# Fitting a nanobody to a bacterial HIT domain protein

A phenylalanine on a loop of this bacterial HIT domain-containing protein formed part of a hydrophobic patch, with charged residues close by. That patch was the site for a nanobody design.

Target sequence: MFELDERLANDTVVIGNFPLSVVLMSRDSRYPWCILVPRMANITESYQLTAEQQQQLCLESAMVAKTLMSEFNGDSMNVAALGNVVSQLHVHHVVRFTSDDTWPGPIWGVGEAVPYSDDVLMAMKSRIAAKLATQQDFIAD

Starting nanobody: QVQLVESGGGLVQAGGSLRLSCAASGSILSKYITGWYRQAPGKQRELVAAITKVGIIVYADSVKGRFTLSRDNAKNTVYLQMNSLKPEDTAVYYCNVGDDGQYWGQGTQVTVSS

Backbone model:
């Protein structure tokens, strides 16, 4: 039975769902940052998915990446799966700007998170959900 | 010690425009989320617009298309351009800087007459 990891749940808000994955938004306001989690029990690595599921994850990842880059006019999209602390498979999508805190390096382990306030968090969630809802098969939460 | 100085409020007729400014002491606007909130009498304070560290701007639905937030990091100032003002925009407008609203200005009154 699929259950979202507690650390992921605490660090994010749910935006909605694609056919395979739940879409999360990070609470860290330093970057526009969404995370895909396939709703499959006991999956820690992408190769454990079936071939069809791997293709579906790739499509959902592409839709998230395209939507975020278009909406926020980013300079680069960073996509990564890092399972060392949270083993549940989750795929980060981070919009990068040449002006952001860590450019041109990766964001992992650098600096301190700057959380959204509750009001700004909900406004960002709504903004991203609305844009994703124009994409095929997305259902806003 | 951080100080936020708001200006630009006043009385304006419906359909008119105002530009609010919030000048901060120090270089805090480029480090934190900055925004404008408003509070009408008897109502809770509500978000109007905010800008993130990297320059992403969000607006409340009630002001989208009419209000424009901008930031000048060199002047350490955030602006709110308010166009097509309506009587329901009447409120005290507050500048806010920091994580979870740590720094607040004293507020500036905006009154929109019909």
């Amino acid at each position: 039975m699929f259950e979202l990891d507690e650390r992921l749940a605490n660090d994010t808000v749910v935006i909605g769902n694609f056919p395979l994955s739940v879409v999360l938004m990070s609470r860290d306001s330093r970057y526009p940052w969404c995370i895909l989690v396939p709703r499959m029990a006991n999956i820690t690595e992408s190769y454990q998915l079936t071939a069809e599921q791997q293709q579906q994850l790739c499509l959902e990842s592409a839709m998230v990446a395209k939507t975020l880059m278009s909406e926020f006019n980013g300079d680069s999209m960073n996509v990564a799966a890092l399972g060392n602390v949270v083993s549940q498979l989750h795929v980060h999508h981070v919009v990068r700007f040449t002006s952001d805190d860590t450019w041109p390096g990766p964001i992992w382990g650098v600096g301190e998170a700057v959380p959204y306030s509750d009001d700004v968090l909900m406004a960002m969630k709504s903004r991203i959900a609305a844009k994703l809802a124009t994409q095929q098969d997305f259902i806003a939460d | 010690q951080v100080q936020l100085v708001e200006s630009g409020g006043g009385l304006v007729q419906a359909g008119g425009s105002l530009r609010l400014s919030c000048a901060a002491s120090g270089s805090i606007l480029s480090k934190y989320i900055t925004g404008w909130y408003r509070q009408a009498p008897g109502k809770q304070r509500e978000l109007v617009a905010a800008i993130t560290k990297v320059g992403i701007i969000v607006y409340a639905d009630s002001v989208k298309g009419r209000f424009t937030l901008s930031r000048d990091n060199a002047k350490n100032t955030v602006y709110l351009q308010m166009n097509s003002l309506k009587p329901e925009d009447t409120a005290v407008y507050y500048c806010n800087v920091g994580d979870d609203g740590q720094y607040w200005g004293q507020g500036t009154q905006v009154t929109v007459s019909s």

Nothing here was measured experimentally; the structures and binding effects are all computational predictions. Residues are numbered sequentially along each chain, not by an antibody scheme.

At the start, the nanobody's Val54 and Ile56 rested against that phenylalanine, target Phe97. Binder Tyr37, Leu47, Ala50 and Val58 lay along the target's helical stretch from Asp119 to Met124, while binder Lys53 paired with target Asp101. Each mutant was built on and compared with the best design so far, called the reference.

## 1. T52V and K53Y

This mutant underperformed the reference in predicted binding. In CDR2, Val52 made firmer contact with target Tyr116 than threonine had. Tyr53 lay against target Arg30 and hydrogen-bonded to target Asp101, but the lysine's salt bridge was gone. Losing that charge pair may have outweighed the new packing.

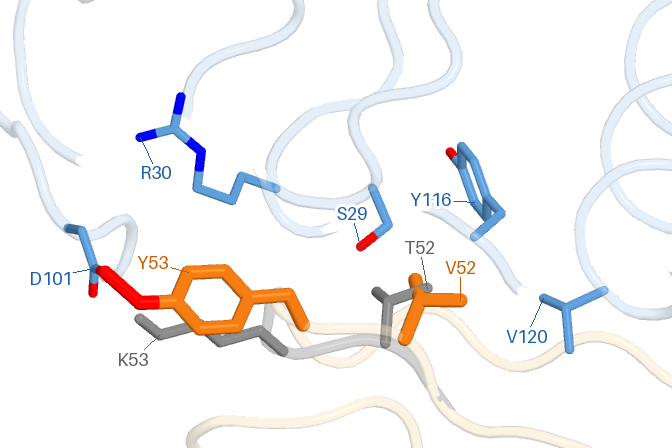
K53Y and T52V, with old side chains in gray, new ones in orange and target residues, including Arg30, Asp101 and Tyr116, in blue. Each close-up shows one of several predicted models, with close polar atoms joined by dashes; some don't hold up in repeat predictions, and the text doesn't count them.

## 2. I33V and A50D

Per the model, this pair probably impaired recognition of the target severely. In CDR1, Ile33 had rested on target Ser29 and Tyr116, whereas valine only grazed target Ser29 and Val114. In CDR2, Asp50 put a charge where alanine had met the hydrophobic target Val120, a plausible penalty. Binder Lys53, Ile56 and Val58 also lost packing, although Leu47 and Asp99 gained contacts.

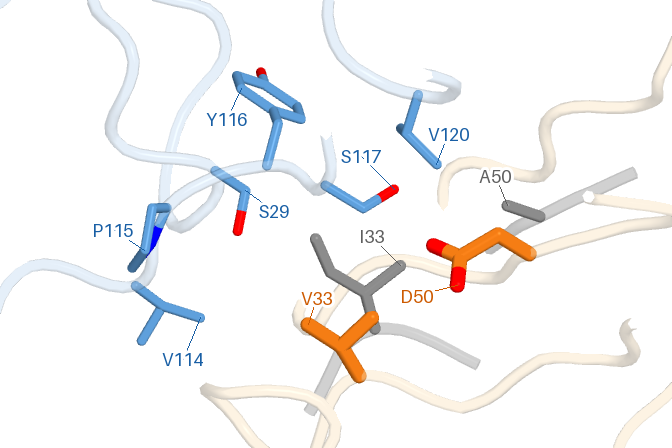
I33V and A50D with target Ser29, Tyr116 and Val120.

## 3. I56Y and D99S

Predicted affinity after these mutations stood below that of the reference. Binder Ile56 had nestled among target Pro32, Phe72, Phe97 and Met124. Tyrosine reached target Tyr31 and hydrogen-bonded to target Tyr116 and the Ser29 backbone, but lost Phe97. Its flat ring may have fitted the patch less well. In CDR3, Ser99 kept the aspartate's contact with target Pro115.

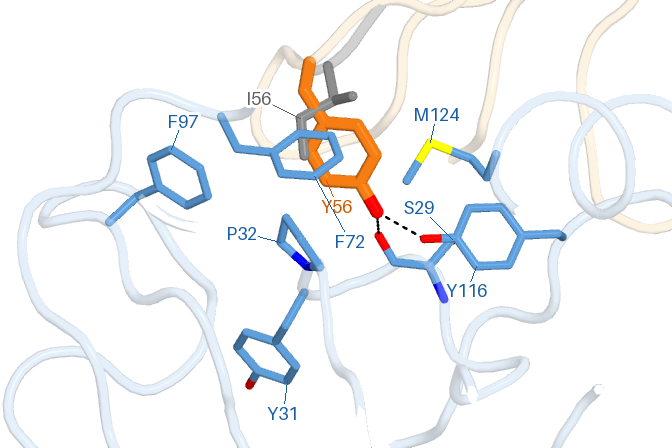
I56Y among target Pro32, Phe72, Phe97, Tyr116 and Met124.

## 4. I56L and D99L

With the reference as the baseline, these mutations sharply lowered computed affinity. Binder Leu56 kept most of the hydrophobic patch but, like tyrosine, missed target Phe97, suggesting that shape mattered as well as hydrophobicity. Binder Leu99 lost target Pro115. Either loss could have contributed, and a new contact between binder Ile33 and target Val120 did not compensate.

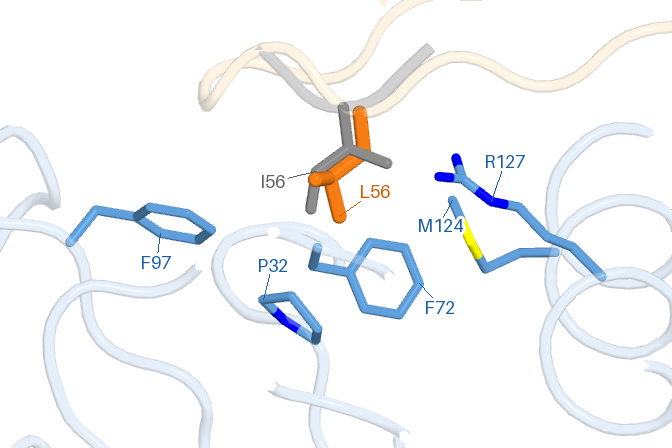
I56L with target Pro32, Phe72, Phe97 and Met124.

## 5. I33M and V58S

This mutant's affinity, as modelled, probably sank far below the reference. Binder Ile33 had contacted target Ser29 and Tyr116, and Val58 in CDR2 had covered target Ala123 and Met124. A small, polar serine would be expected to cover that surface poorly, but the mutant could not be placed reliably, so its contacts were unknown.

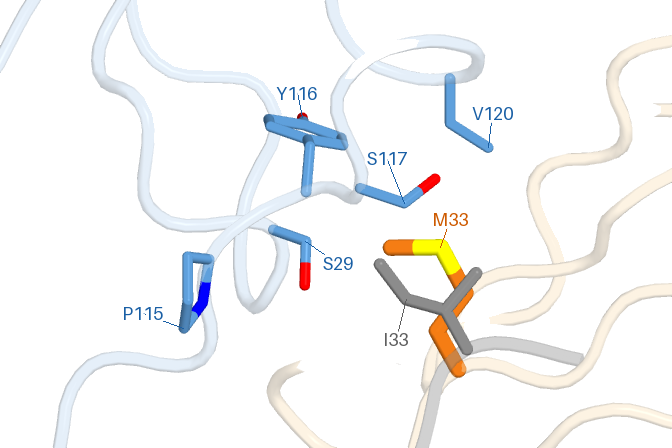
I33M with target Ser29, Tyr116 and Val120.

## 6. I33L and D99L

In predicted binding, this mutant fell short of the reference. Binder Leu33 kept target Tyr116 and traded Ser29 for Val120. Binder Leu99 again left target Pro115, only brushing Val114. A bulky hydrophobic side chain may have been a poor match for that loop.

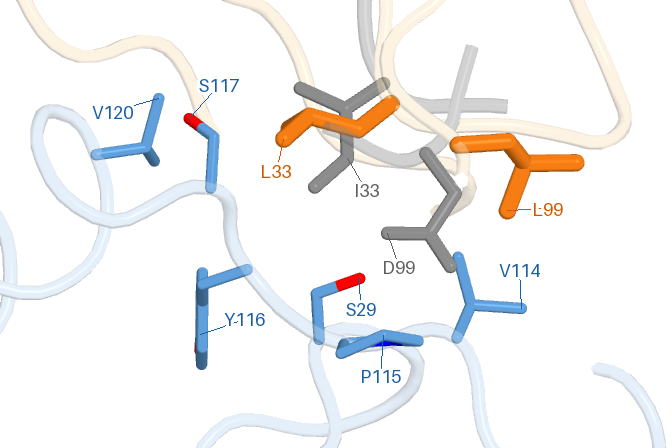
I33L and D99L with target Val114, Pro115, Tyr116 and Val120.

## 7. I33L and K53Y

According to the model, these mutations probably weakened recognition. Binder Leu33 shifted from target Ser29 toward Ser117 and Val120, keeping Tyr116. Binder Tyr53 again replaced the salt bridge to target Asp101 with a hydrogen bond, and binder Ile56 lost target Met124. The result fitted a useful role for the lysine's charge, without isolating it.

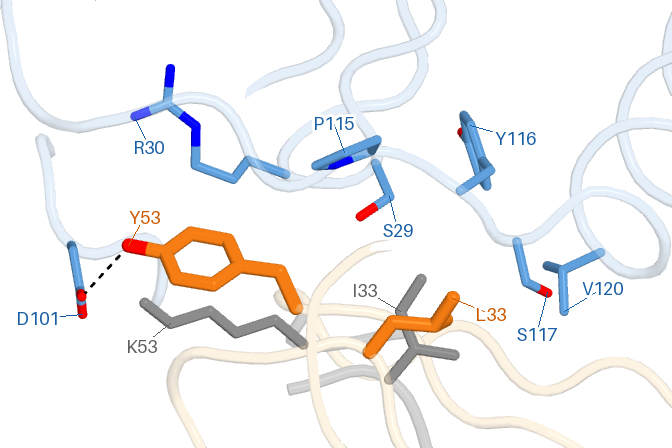
I33L and K53Y with target Arg30, Asp101, Tyr116 and Val120.

## 8. D99N and D100K

Computed affinity after these CDR3 mutations stood about level with the reference, which was retained. Binder Asn99 only skimmed target Val114 and Pro115, loosening the aspartate's packing. Binder Asp100 had grazed target Ser117, while lysine found no lasting partner. Negative charge here therefore seemed dispensable.

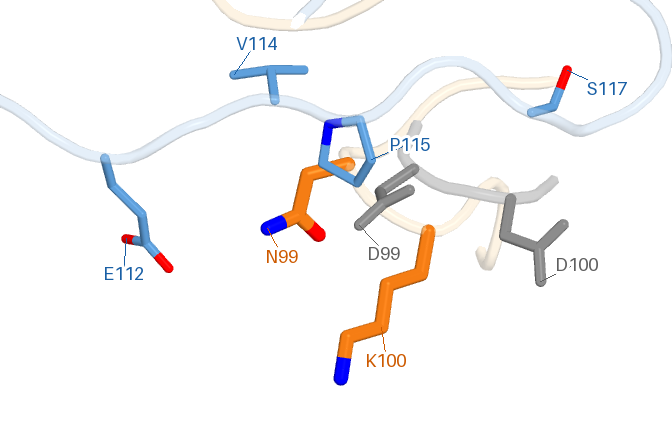
D99N and D100K near target Val114, Pro115 and Ser117.

## 9. V54I and D99S

Relative to the reference, this pair raised predicted affinity, and both mutations were carried forward. The partners stayed the same: binder Ile54 met target Phe97 and Asp100, and binder Ser99 met target Pro115. Isoleucine's extra carbon may have filled space beside the aromatic ring, or serine may have sat more comfortably against the proline. The contacts did not settle which.

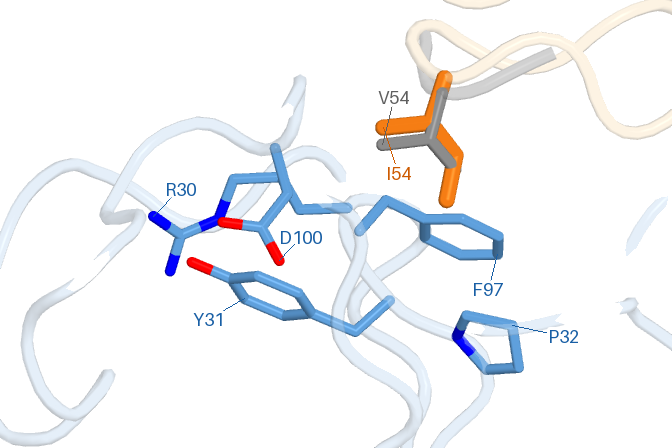
V54I beside target Phe97 and Asp100.

## 10. T52S and S99T

The mutant's modelled affinity probably dropped below the new reference. Removing a methyl group at binder position 52 cost a faint contact with target Tyr116. Adding one at binder position 99 reduced the packing against target Pro115 to a light touch, perhaps because a branched side chain fitted less neatly.

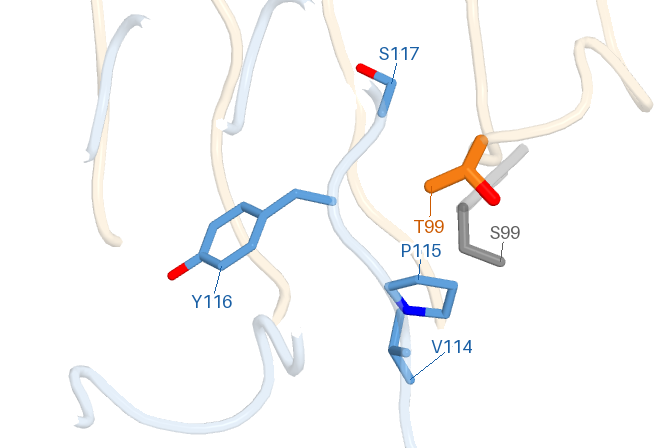
S99T beside target Val114, Pro115 and Tyr116.

## 11. A50L and I57L

This mutant underperformed the reference in predicted binding by a wide margin. Binder Ala50 had sat against target Val120, where leucine may have been too large. Binder Ile57 had bonded to target Arg127 through its backbone, which leucine could in principle also do. No dependable binding arrangement emerged, so crowding remained a guess.

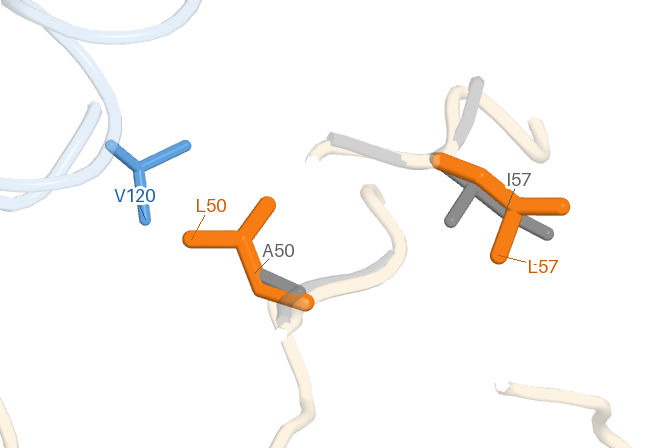
I57L and A50L laid onto the earlier design's pose, with target Val120.

## 12. I33L and S99Y

Per the model, these mutations probably impaired recognition. Binder Leu33 once more left target Ser29 and lay against Tyr116, Ser117 and Val120. Binder Tyr99 lost the serine's contact with target Pro115 and found no stable replacement, adding to the suspicion that large side chains did not suit this position.

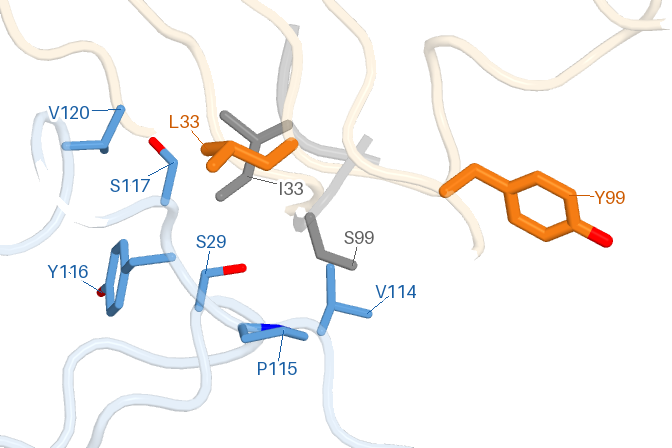
I33L and S99Y with target Pro115, Tyr116, Ser117 and Val120.

## 13. T34S and G101N

Predicted affinity after this pair stood above that of the reference, and the mutant took its place. Neither threonine nor serine at CDR1 position 34 made sustained contact with the target. In CDR3, Asn101 brushed target Ser117, where glycine had had no steady partner. Meanwhile, the binder's framework Tyr37 switched its hydrogen bond from target Ser117 to Asp119. A charged acceptor can make a stronger bond, so the benefit may have been indirect.

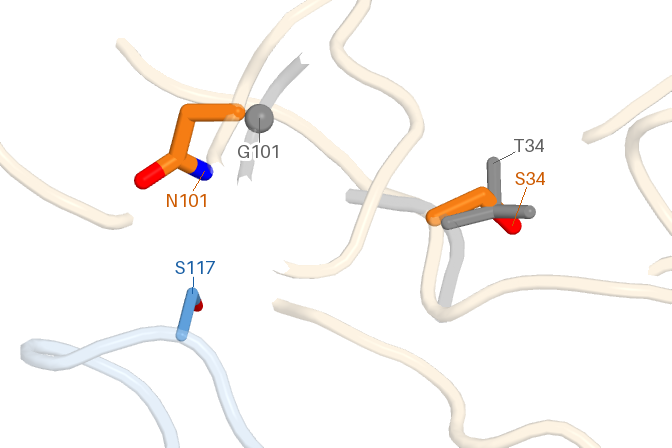
G101N and T34S with target Ser117.

## 14. I33V and I57T

Against that baseline, these mutations raised computed affinity, and both were kept. Binder Ile33 had by now been touching target Ser29, Tyr116 and Val120, of which valine retained only Val120. Binder Thr57 preserved the backbone hydrogen bond to target Arg127, and neighbouring Ile56 regained packing against target Phe97. The smaller side chains may have let CDR2 settle onto the patch. Since I33V was tolerated here, A50D became the likelier culprit in mutant 2.

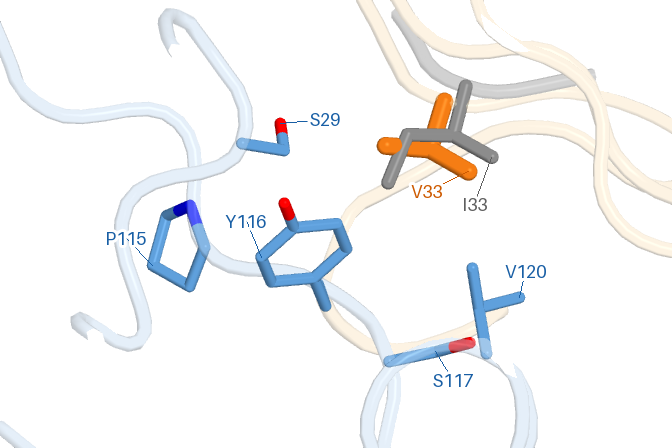
I33V with target Ser29, Tyr116 and Val120.

## 15. I54V and S99M

This mutant's predicted affinity probably sank below the reference. Binder Val54 kept target Phe97 and Asp100 but lost target Ser99, which isoleucine had come to reach. The binder's own Ser99 had both packed against target Pro115 and hydrogen-bonded to its backbone, and methionine did neither. Either loss could explain the decline.

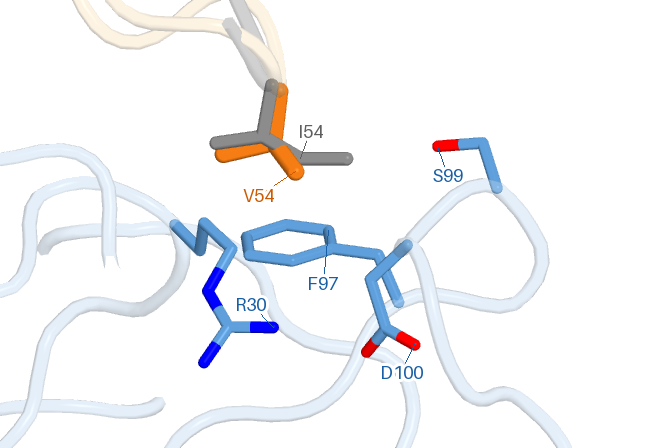
I54V with target Phe97, Ser99 and Asp100.

## 16. K31L and N101Y

In modelled binding, this mutant underperformed the reference. In CDR1, leucine only grazed target Val114, as lysine had. Binder Tyr101 went well beyond the asparagine's light touch, resting on target Ser117 and hydrogen-bonding to the backbones of target Asp118 and Asp119 and to the Asp119 side chain. Those added contacts did not explain the result.

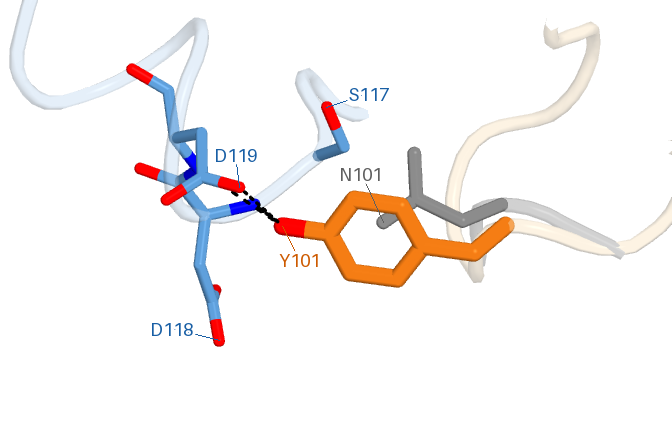
N101Y with target Ser117, Asp118 and Asp119.

## What this target wants from a binder

The best design was mutant 14, carrying I33V, T34S, V54I, I57T, D99S and G101N. It was predicted to bind far better than the start, with a confidently modelled interface.

Final sequence: QVQLVESGGGLVQAGGSLRLSCAASGSILSKYVSGWYRQAPGKQRELVAAITKIGITVYADSVKGRFTLSRDNAKNTVYLQMNSLKPEDTAVYYCNVGSDNQYWGQGTQVTVSS

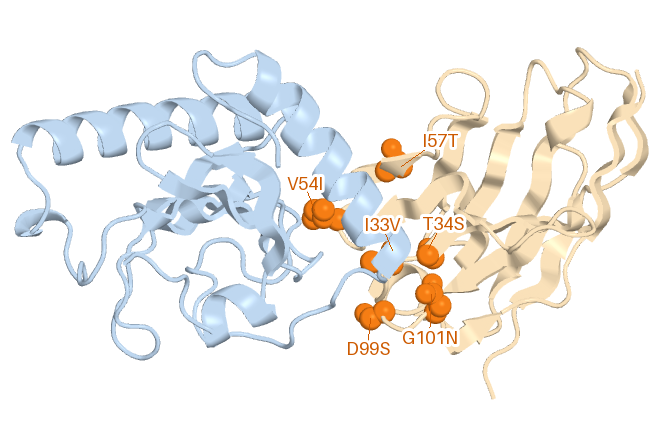
The final complex, with the target in pale blue, the binder in pale orange and side chains that differ from the start as orange spheres.

Because mutations came in pairs, preferences at single positions are inferences. The predictions favored isoleucines at binder positions 54 and 56 around target Phe97, with Lys53 pairing with target Asp101. Along the target helix, they favored the binder's compact hydrophobic Val33, Ala50 and Val58, accompanied by Leu47 and by hydrogen bonds from Tyr37 to target Asp119 and from the Thr57 backbone to target Arg127. Beside target Pro115, they favored a small, polar serine at binder position 99.

The predictions argued against charge or bulk at binder position 50, tyrosine at 53, leucine or tyrosine at 56, leucine or methionine at 33, serine at 58 and large side chains at 99. Modest changes in size and polarity generally fared better than large residues, even when those residues added contacts.